The target was a bacterial dodecin domain-containing protein: MVEKTIDLIGSSSTSIEDAVSLAVARAAVTISGIYHVELSDISAVVEDGLVSRWKVKIKATFPVKDRVHE

The starting binder was an antibody Fv: VH: EVQLVQSGAEVKKPGASVKVSCKASGYSFDPDYFHWVRQAPGQGLEWIGGIIEFDGETKYRQKFQGRVTMTADTSTSTVYMELSSLRSEDTAVYYCARPPDGDVIIVDRIRLAVWGQGTLVTVSS VL: DVQVTQSPSSLSASVGDRVTITCRSSQSLDDSYLGLLFSWYLHKPGKAPQLLIYEASTRASGVPDRFSGSGSGTDFTLTISSLQPEDFATYYCMQTLEGLATFGQGTKVEIK

Here is the predicted structure of the unmutated complex.
């Protein structure tokens, strides 16, 4: 099994979990088999003392298809 | 929508440095990945590199490695490109650009949908 | 580095003409997971560049139907089906293999 990793940046006004889920869902439109993500950076935009947006950088991992007879 | 507003024209001597700013104005709730592209007189477009605004991670074209530094100030939605050891060949219009608005950026897809107005940098003796 | 070469360097055409610009990459730009890492830009003197086509064939928002892109692998084509006076510009292809962008040298389109 050969694996590939891509970098994604997601954001959400709701939560860190939602930002991650949106990023994975968007990538999954064209990339099948994403089975692991690693959060490498997390930050928040703060307005008037309140978190207004979460931003995440993630690395998504998926299997690369073999070219031989598949 | 979001607009990118760049700093004004600069005149520099060879060996100096220049720092160009690019500020996003308007509403942006989405992640930003800013890129810098230049065009010297009579030449084509040349990609310099890019910076992920919120964590400061950069990627530079090898030609500029060691002379270019990109930084970001997330509090003001502003990115900077500094080019050092200037030569006359660095005379160009410098543009910043970013992907279209959206809640997800796939970093390995470069899509330069929104552009700043350009900053003329002139390097002359 | 991946090289991209445009042809022709310049052309002159009349309003209503069909115009074709080609771009050849030194490496395949097909990515099984990211799609075609190839795009077209328009640049007019005194203005910022404008994205026309991304992923080789998808028109960017607001780009008229007369612009179309095609190709895969190493060979890509931009077609303007009916040239208009506002289409005077220099056109650039761009590849983004491995997250690094390289523009072609440009094709200047002049209207008679």
């Amino acid at each position: 099994m050969v694996e590939k990793t891509i970098d994604l940046i997601g954001s959400s006004s709701t939560s860190i979990e939602d930002a991650v889920s949106l990023a994975v869902a968007r990538a999954a439109v064209t990339i099948s088999g994403i089975y692991h993500v690693e959060l490498s950076d997390i930050s928040a935009v703060v307005e008037d003392g309140l978190v207004s947006r979460w931003k995440v950088k993630i690395k998504a991992t998926f299997p690369v298809k073999d070219r031989v007879h598949e | 929508e979001v607009q990118l507003v760049q700093s004004g024209a600069e005149v520099k001597k060879p060996g100096a440095s220049v720092k160009v700013s690019c500020k996003a104005s308007g509403y942006s709730f989405d992640p930003d990945y800013f890129h810098w592209v230049r065009q010297a007189p009579g030449q084509g477009l040349e990609w310099i590199g890019g910076i992920i605004e919120f964590d400061g991670e950069t990627k530079y074209r090898q030609k500029f490695q060691g002379r270019v530094t990109m930084t970001a100030d997330t509090s003001t939605s502003t990115v900077y490109m500094e080019l050092s050891s200037l030569r006359s060949e660095d005379t160009a219009v410098y543009y910043c650009a970013r992907p279209p608005d959206g809640d997800v950026i796939i970093v390995d897809r470069i899509r330069l949908a929104v552009w700043g107005q350009g900053t003329l940098v002139t390097v002359s003796s | 580095d991946v090289q991209v070469t445009q042809s022709p360097s310049s052309l002159s055409a009349s309003v209503g003409d069909r115009v074709t610009i080609t771009c050849r990459s030194s490496q395949s730009l097909d990515d099984s997971y990211l799609g075609l890492l190839f795009s077209w830009y328009l640049h007019k003197p005194g203005k910022a560049p404008q994205l026309l086509i991304y992923e080789a064939s998808t028109r960017a928002s607001g780009v008229p139907d007369r612009f179309s892109g095609s190709g895969s692998g190493t060979d890509f084509t931009l077609t303007i089906s009916s040239l208009q006076p506002e289409d005077f510009a220099t056109y650039y292809c761009m590849q983004t293999l491995e997250g690094l962008a390289t523009f072609g040298q440009g094709t200047k389109v002049e209207i008679k």

The site comprised target strands and an adjoining helix. CDR-H3 paired its backbone with the target strand spanning Asp7 to Ser11, CDR-H1 and CDR-H2 covered Ile9 and the charged Asp41, Arg53, Lys55 and Lys57, and CDR-L1 met Ile31, Phe62 and Val64. Binder residues are marked HC (heavy chain) or LC (light chain) and numbered sequentially along each chain; unmarked residues belong to the target.

All structures and effects on binding were inferred from computational predictions, not measured. Each trial was built on and compared with the best design so far, termed the reference.

In trial 1, with HC Asp55→Tyr, predicted binding got worse. The aspartate had formed a salt bridge with Lys57 while lying against the like-charged Asp41. The tyrosine could not be placed with confidence, so the cause was uncertain, but its ring may have been too bulky for this spot.

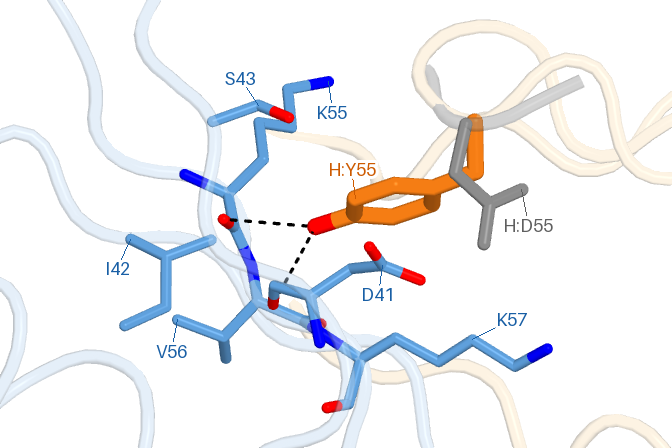
HC Asp55→Tyr near Asp41 and Lys57, with the old side chain in gray, the new one in orange and target residues in blue. Each close-up shows one of several predicted models, with close polar atoms joined by dashes; the discussion ignores those that don't recur across predictions.

The computed outcome of trial 2, LC Tyr33→Asp, was no real change in binding. The tyrosine had rested on Ile31, Phe62 and Val64 and hydrogen-bonded to the Lys65 backbone. Aspartate kept the first two contacts and made a backbone hydrogen bond to Thr30, suggesting that the ring was dispensable. The reference was retained.

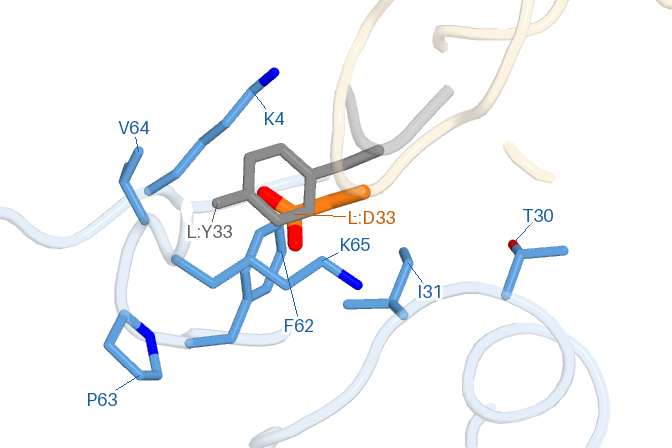
LC Tyr33→Asp with Thr30, Ile31, Phe62 and Val64.

Trial 3 combined HC Asp108→Lys with LC Tyr33→Trp, and the predicted verdict was strongly detrimental. The aspartate had only grazed Ile6 and Asp7, whereas the tyrosine had covered the hydrophobic patch around Phe62. No reliable arrangement emerged, and the charge reversal, the larger ring or both could have been responsible.

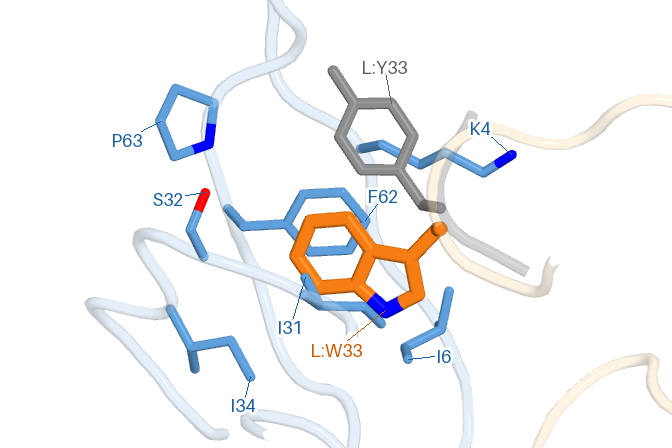
LC Tyr33→Trp, laid onto the earlier design's pose, near Ile31 and Phe62.

Against the reference, the trial 4 variant, HC Asp55→Arg with HC Glu57→Trp, lost on predicted affinity. Both original carboxylates had paired with Lys57. The new side chains had no well-defined placement, but removing both salt bridges while introducing bulk and positive charge beside a lysine was plausibly unfavorable.

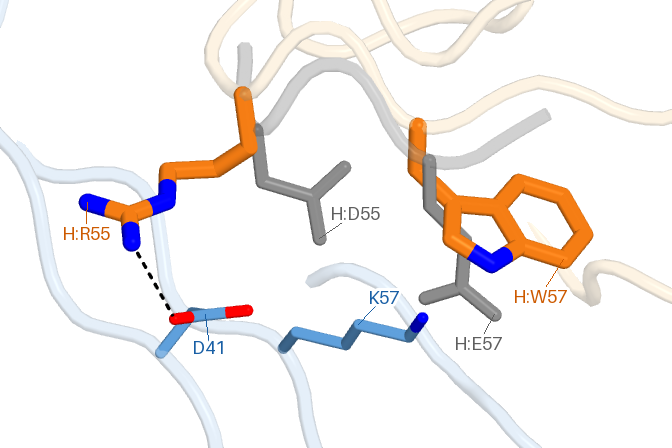
HC Asp55→Arg and HC Glu57→Trp with Asp41 and Lys57.

In trial 5, HC Pro31→Ala with HC Glu57→Ala was expected to leave binding essentially unchanged. The proline's packing against Ile9 and Ser11 disappeared, the glutamate's salt bridge to Lys57 dwindled to a glancing contact, and HC Phe54 lost touch with Lys55. Neither replaced side chain appeared essential, and the variant was not adopted.

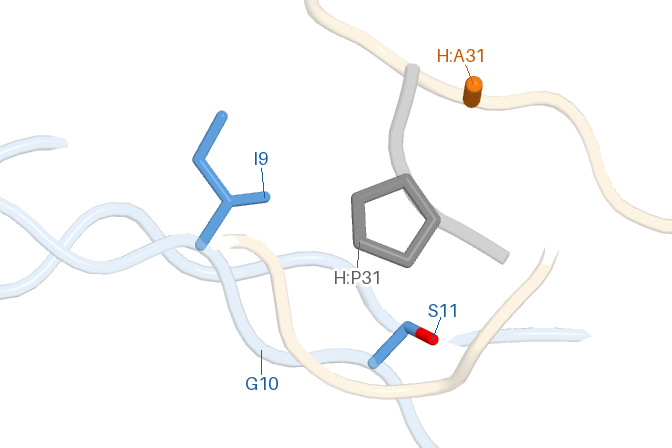
HC Pro31→Ala beside Ile9, Gly10 and Ser11.

When it came to HC Pro31→Val in trial 6, modelled binding stayed about where it was. Valine preserved the proline's contact with Ile9 but not that with Ser11. Together with the alanine result, this suggested a position tolerant of small nonpolar residues. The reference kept its proline.

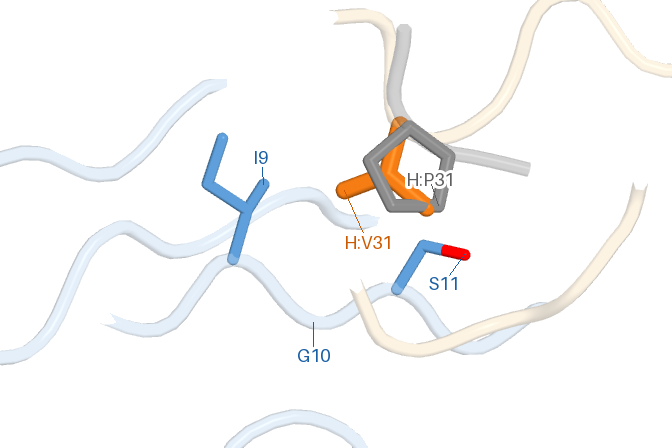
HC Pro31→Val beside Ile9, Gly10 and Ser11.

The predicted outcome of trial 7, HC Val104→Gln with HC Ile105→Trp, was a loss of binding. The valine had nestled against Leu22, Ala23 and Arg26 on the helix, and the isoleucine had engaged Ile9 through both packing and backbone pairing. The variant's geometry was uncertain. Because β-branched residues favor extended strands, losing two may have disturbed the pairing as well as the hydrophobic fit.

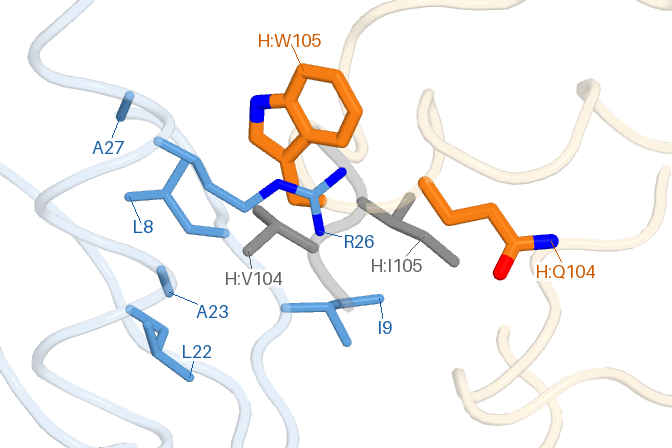
HC Val104→Gln and HC Ile105→Trp with Ile9, Leu22, Ala23 and Arg26.

Trial 8 assessed HC Phe29→Ile with HC Phe54→Tyr; the computed verdict was detrimental. HC Phe29 had lain against Arg53 and made a backbone hydrogen bond to it, while HC Phe54 had spanned Ile9, Asp41, Lys55, Val56 and Lys57. Neither replacement was confidently positioned. An added hydroxyl may have fitted poorly in such close surroundings, although its effect was not isolated.

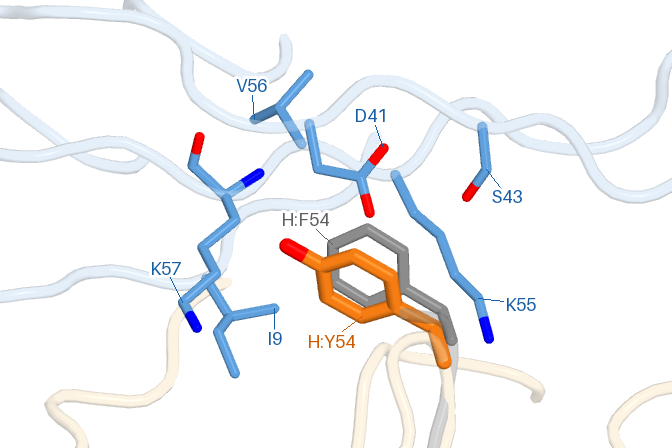
HC Phe54→Tyr among Ile9, Asp41, Lys55 and Lys57.

Against the reference, HC Asp55→Thr in trial 9 won on predicted affinity by a large margin. Threonine gave up the Lys57 salt bridge but packed against both Asp41 and Lys57. A compact neutral residue probably relieved repulsion from Asp41 without the bulk of tyrosine or arginine. Elsewhere, HC Val107 gained contact with Leu8, HC Phe54 lost contact with Asp41, and HC Glu57 came near that like charge. This variant became the reference.

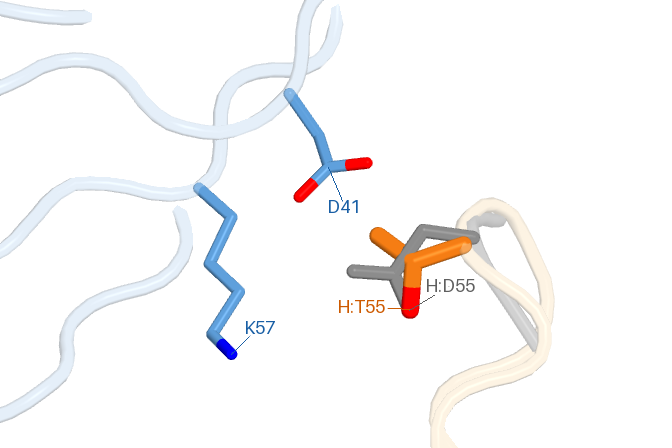
HC Asp55→Thr with Asp41 and Lys57.

In trial 10, HC Asp30→Glu with HC Ile106→Asn was predicted to weaken binding. The aspartate had formed a salt bridge with Arg53 and met Lys55 through packing and a backbone hydrogen bond; the longer glutamate merely brushed these residues and Ser11. Asparagine, like isoleucine, still touched Leu8, but HC Val107 no longer did. Either the lost ion pair or a polar amide against leucine could have explained the decline.

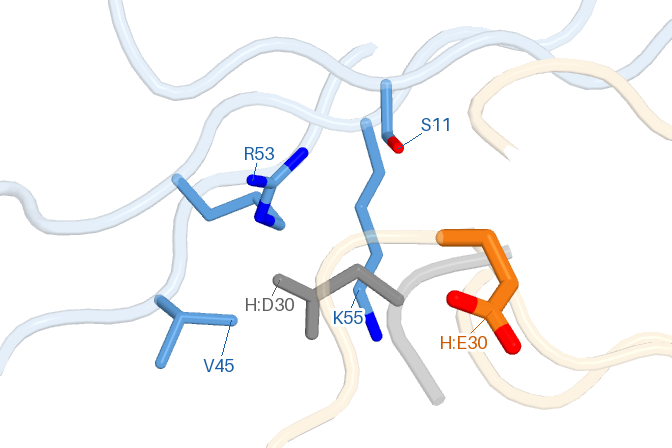
HC Asp30→Glu near Ser11, Arg53 and Lys55.

With HC Ile52→Gly and HC Phe54→Leu in trial 11, modelled binding got much worse. Both original residues had covered Ile9 and Lys57, and the phenylalanine had also reached Ser43, Lys55 and Val56. No dependable pose was obtained, but shrinking both side chains probably removed much of the nonpolar surface that CDR-H2 presented to the strands.

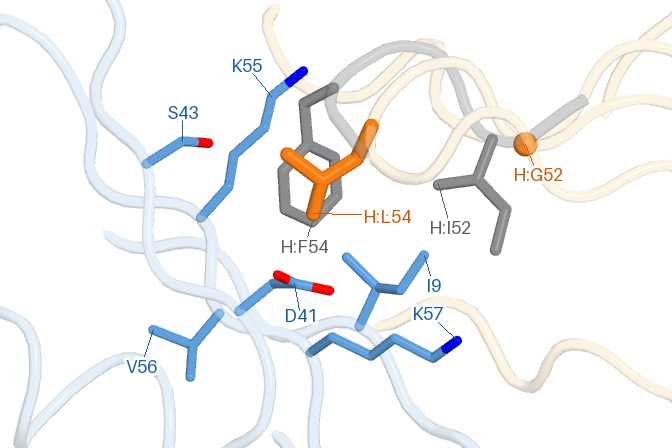
HC Ile52→Gly and HC Phe54→Leu with Ile9, Ser43, Lys55 and Lys57.

The computed outcome of trial 12, HC Phe54→Arg with LC Tyr33→Arg, was a large loss of binding. The rings had occupied separate patches, around Ile9 and Phe62 respectively, and neither arginine could be reliably located. Since LC position 33 had tolerated aspartate, a positive charge near Lys55 and Lys57 was a plausible cause, though either replacement could have contributed.

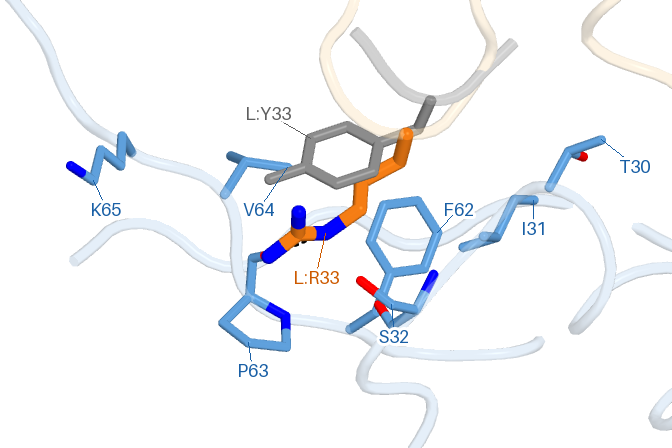
LC Tyr33→Arg near Thr30, Ile31, Phe62 and Val64.

Trial 13 assessed HC Asp108→Glu with LC Leu29→Phe; the predicted verdict was beneficial. Where aspartate had scarcely reached the strand, glutamate packed against Ile6 and hydrogen-bonded to the Asp7 backbone, despite their like charges. The phenylalanine only skimmed Arg67, and the leucine had made no steady contact. HC Arg109 gained a hydrogen bond to Thr30 as LC Tyr33 lost its own, while HC Val107 left Leu8 and the salt bridge from LC Asp31 to Lys4 disappeared. The glutamate's extra reach offered an explanation, but it was not tested alone. Both replacements were carried forward.

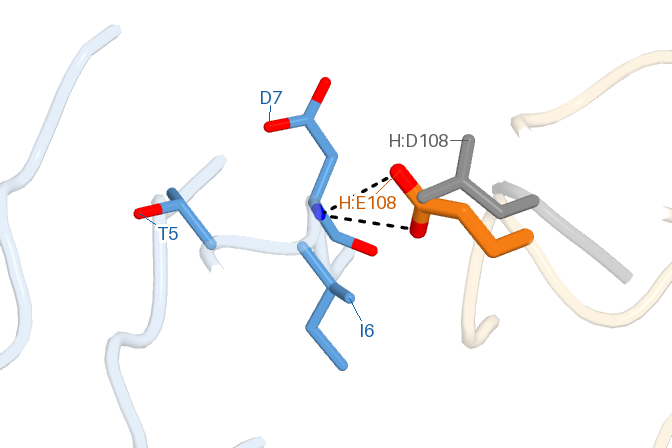
HC Asp108→Glu alongside Thr5, Ile6 and Asp7.

Against the reference, the trial 14 variant, HC Tyr27→Trp with HC Thr55→Ile, roughly tied on predicted affinity. Isoleucine touched Asp41 and Lys57 as threonine had, suggesting that the hydroxyl was not required. Tryptophan grazed Glu47, where tyrosine had lacked a stable partner. HC Asp103 gained a backbone hydrogen bond to Ser11, while HC Ile52 and HC Phe54 lost contact with Lys57. Neither replacement was kept.

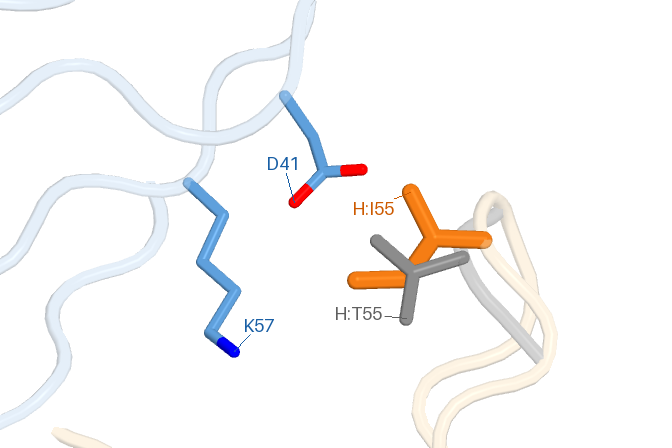
HC Thr55→Ile with Asp41 and Lys57.

In trial 15, HC Thr55→Asp with LC Asp30→Ser was expected to weaken binding. The restored HC aspartate recovered the Lys57 salt bridge but again put negative charge beside Asp41, and HC Ile52 lost its packing against Lys57. The serine, at a position previously without steady contacts, lightly touched Asp66, Arg67 and Val68. Although the serine's contribution was unknown, the result agreed with trial 9: repulsion seemed to outweigh the salt bridge.

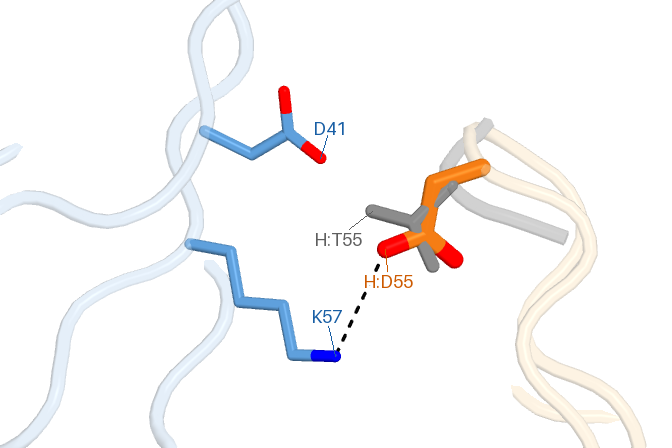
HC Thr55→Asp with Asp41 and Lys57.

When it came to HC Ser28→Thr with HC Gly102→Thr in trial 16, predicted binding got better. HC Thr28 made a backbone hydrogen bond to Arg53 that serine had lacked, while HC position 102 exchanged a marginal contact with Ser11 for one with Arg26. CDR-H1 also appeared to resettle: HC Phe29 gained a backbone hydrogen bond to Ser11, HC Asp30 formed a salt bridge with Lys55, HC Asp32 packed against that lysine, and HC Pro31 left Ile9 and Ser11. This rearrangement may have underlain the gain, which could not be assigned to either threonine alone. Both were retained.

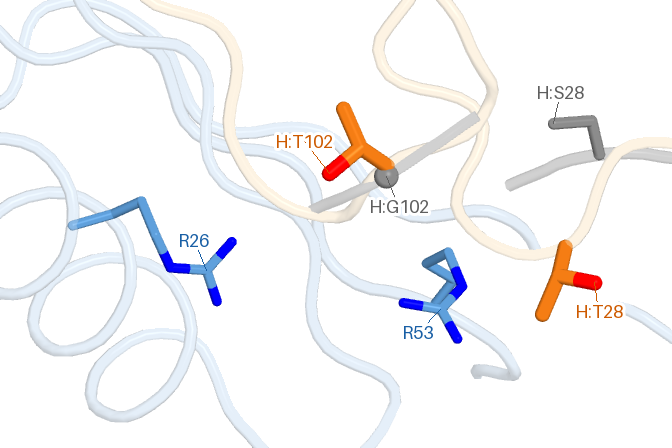
HC Ser28→Thr and HC Gly102→Thr near Arg26 and Arg53, with the old binder laid onto the new pose.

The best design carried HC Ser28→Thr, HC Asp55→Thr, HC Gly102→Thr, HC Asp108→Glu and LC Leu29→Phe. Its interface was confidently modelled, and its predicted binding was far better than at the start.

Its sequence was: VH: EVQLVQSGAEVKKPGASVKVSCKASGYTFDPDYFHWVRQAPGQGLEWIGGIIEFTGETKYRQKFQGRVTMTADTSTSTVYMELSSLRSEDTAVYYCARPPDTDVIIVERIRLAVWGQGTLVTVSS VL: DVQVTQSPSSLSASVGDRVTITCRSSQSFDDSYLGLLFSWYLHKPGKAPQLLIYEASTRASGVPDRFSGSGSGTDFTLTISSLQPEDFATYYCMQTLEGLATFGQGTKVEIK

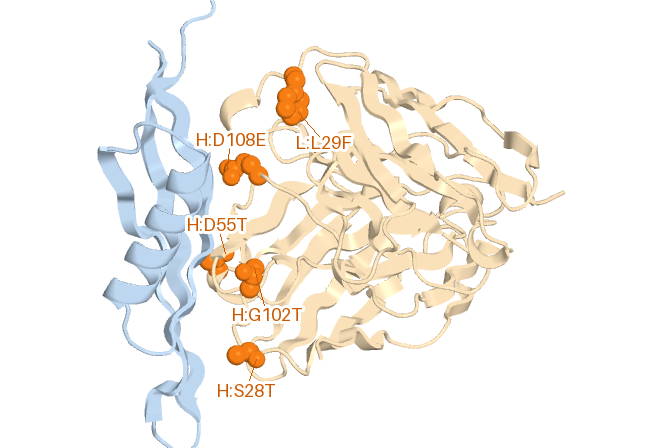
The final complex, with the target in pale blue, the binder in pale orange and side chains that differ from the start as orange spheres.

Overall, the predictions favored a CDR-H3 strand paired with Asp7, Ile9 and Ser11, bearing β-branched hydrophobic residues at HC 104 to 107, with glutamate at HC 108 reaching Ile6 and the Asp7 backbone. In CDR-H2 they favored HC Ile52 and HC Phe54 over Ile9 and, most clearly, a compact uncharged residue at HC 55 beside Asp41. The preferred CDR-H1 offered backbone hydrogen bonds to Arg53 and Ser11 and presented HC Asp30 and HC Asp32 to Lys55. HC 31, HC 57 and LC 33 each tolerated a smaller residue. The predictions argued against charge or a large ring at HC 55 and, on the evidence of paired replacements only, against shrinking or charging the CDR-H2 hydrophobic pair or placing polar or oversized residues in the hydrophobic stretch of CDR-H3.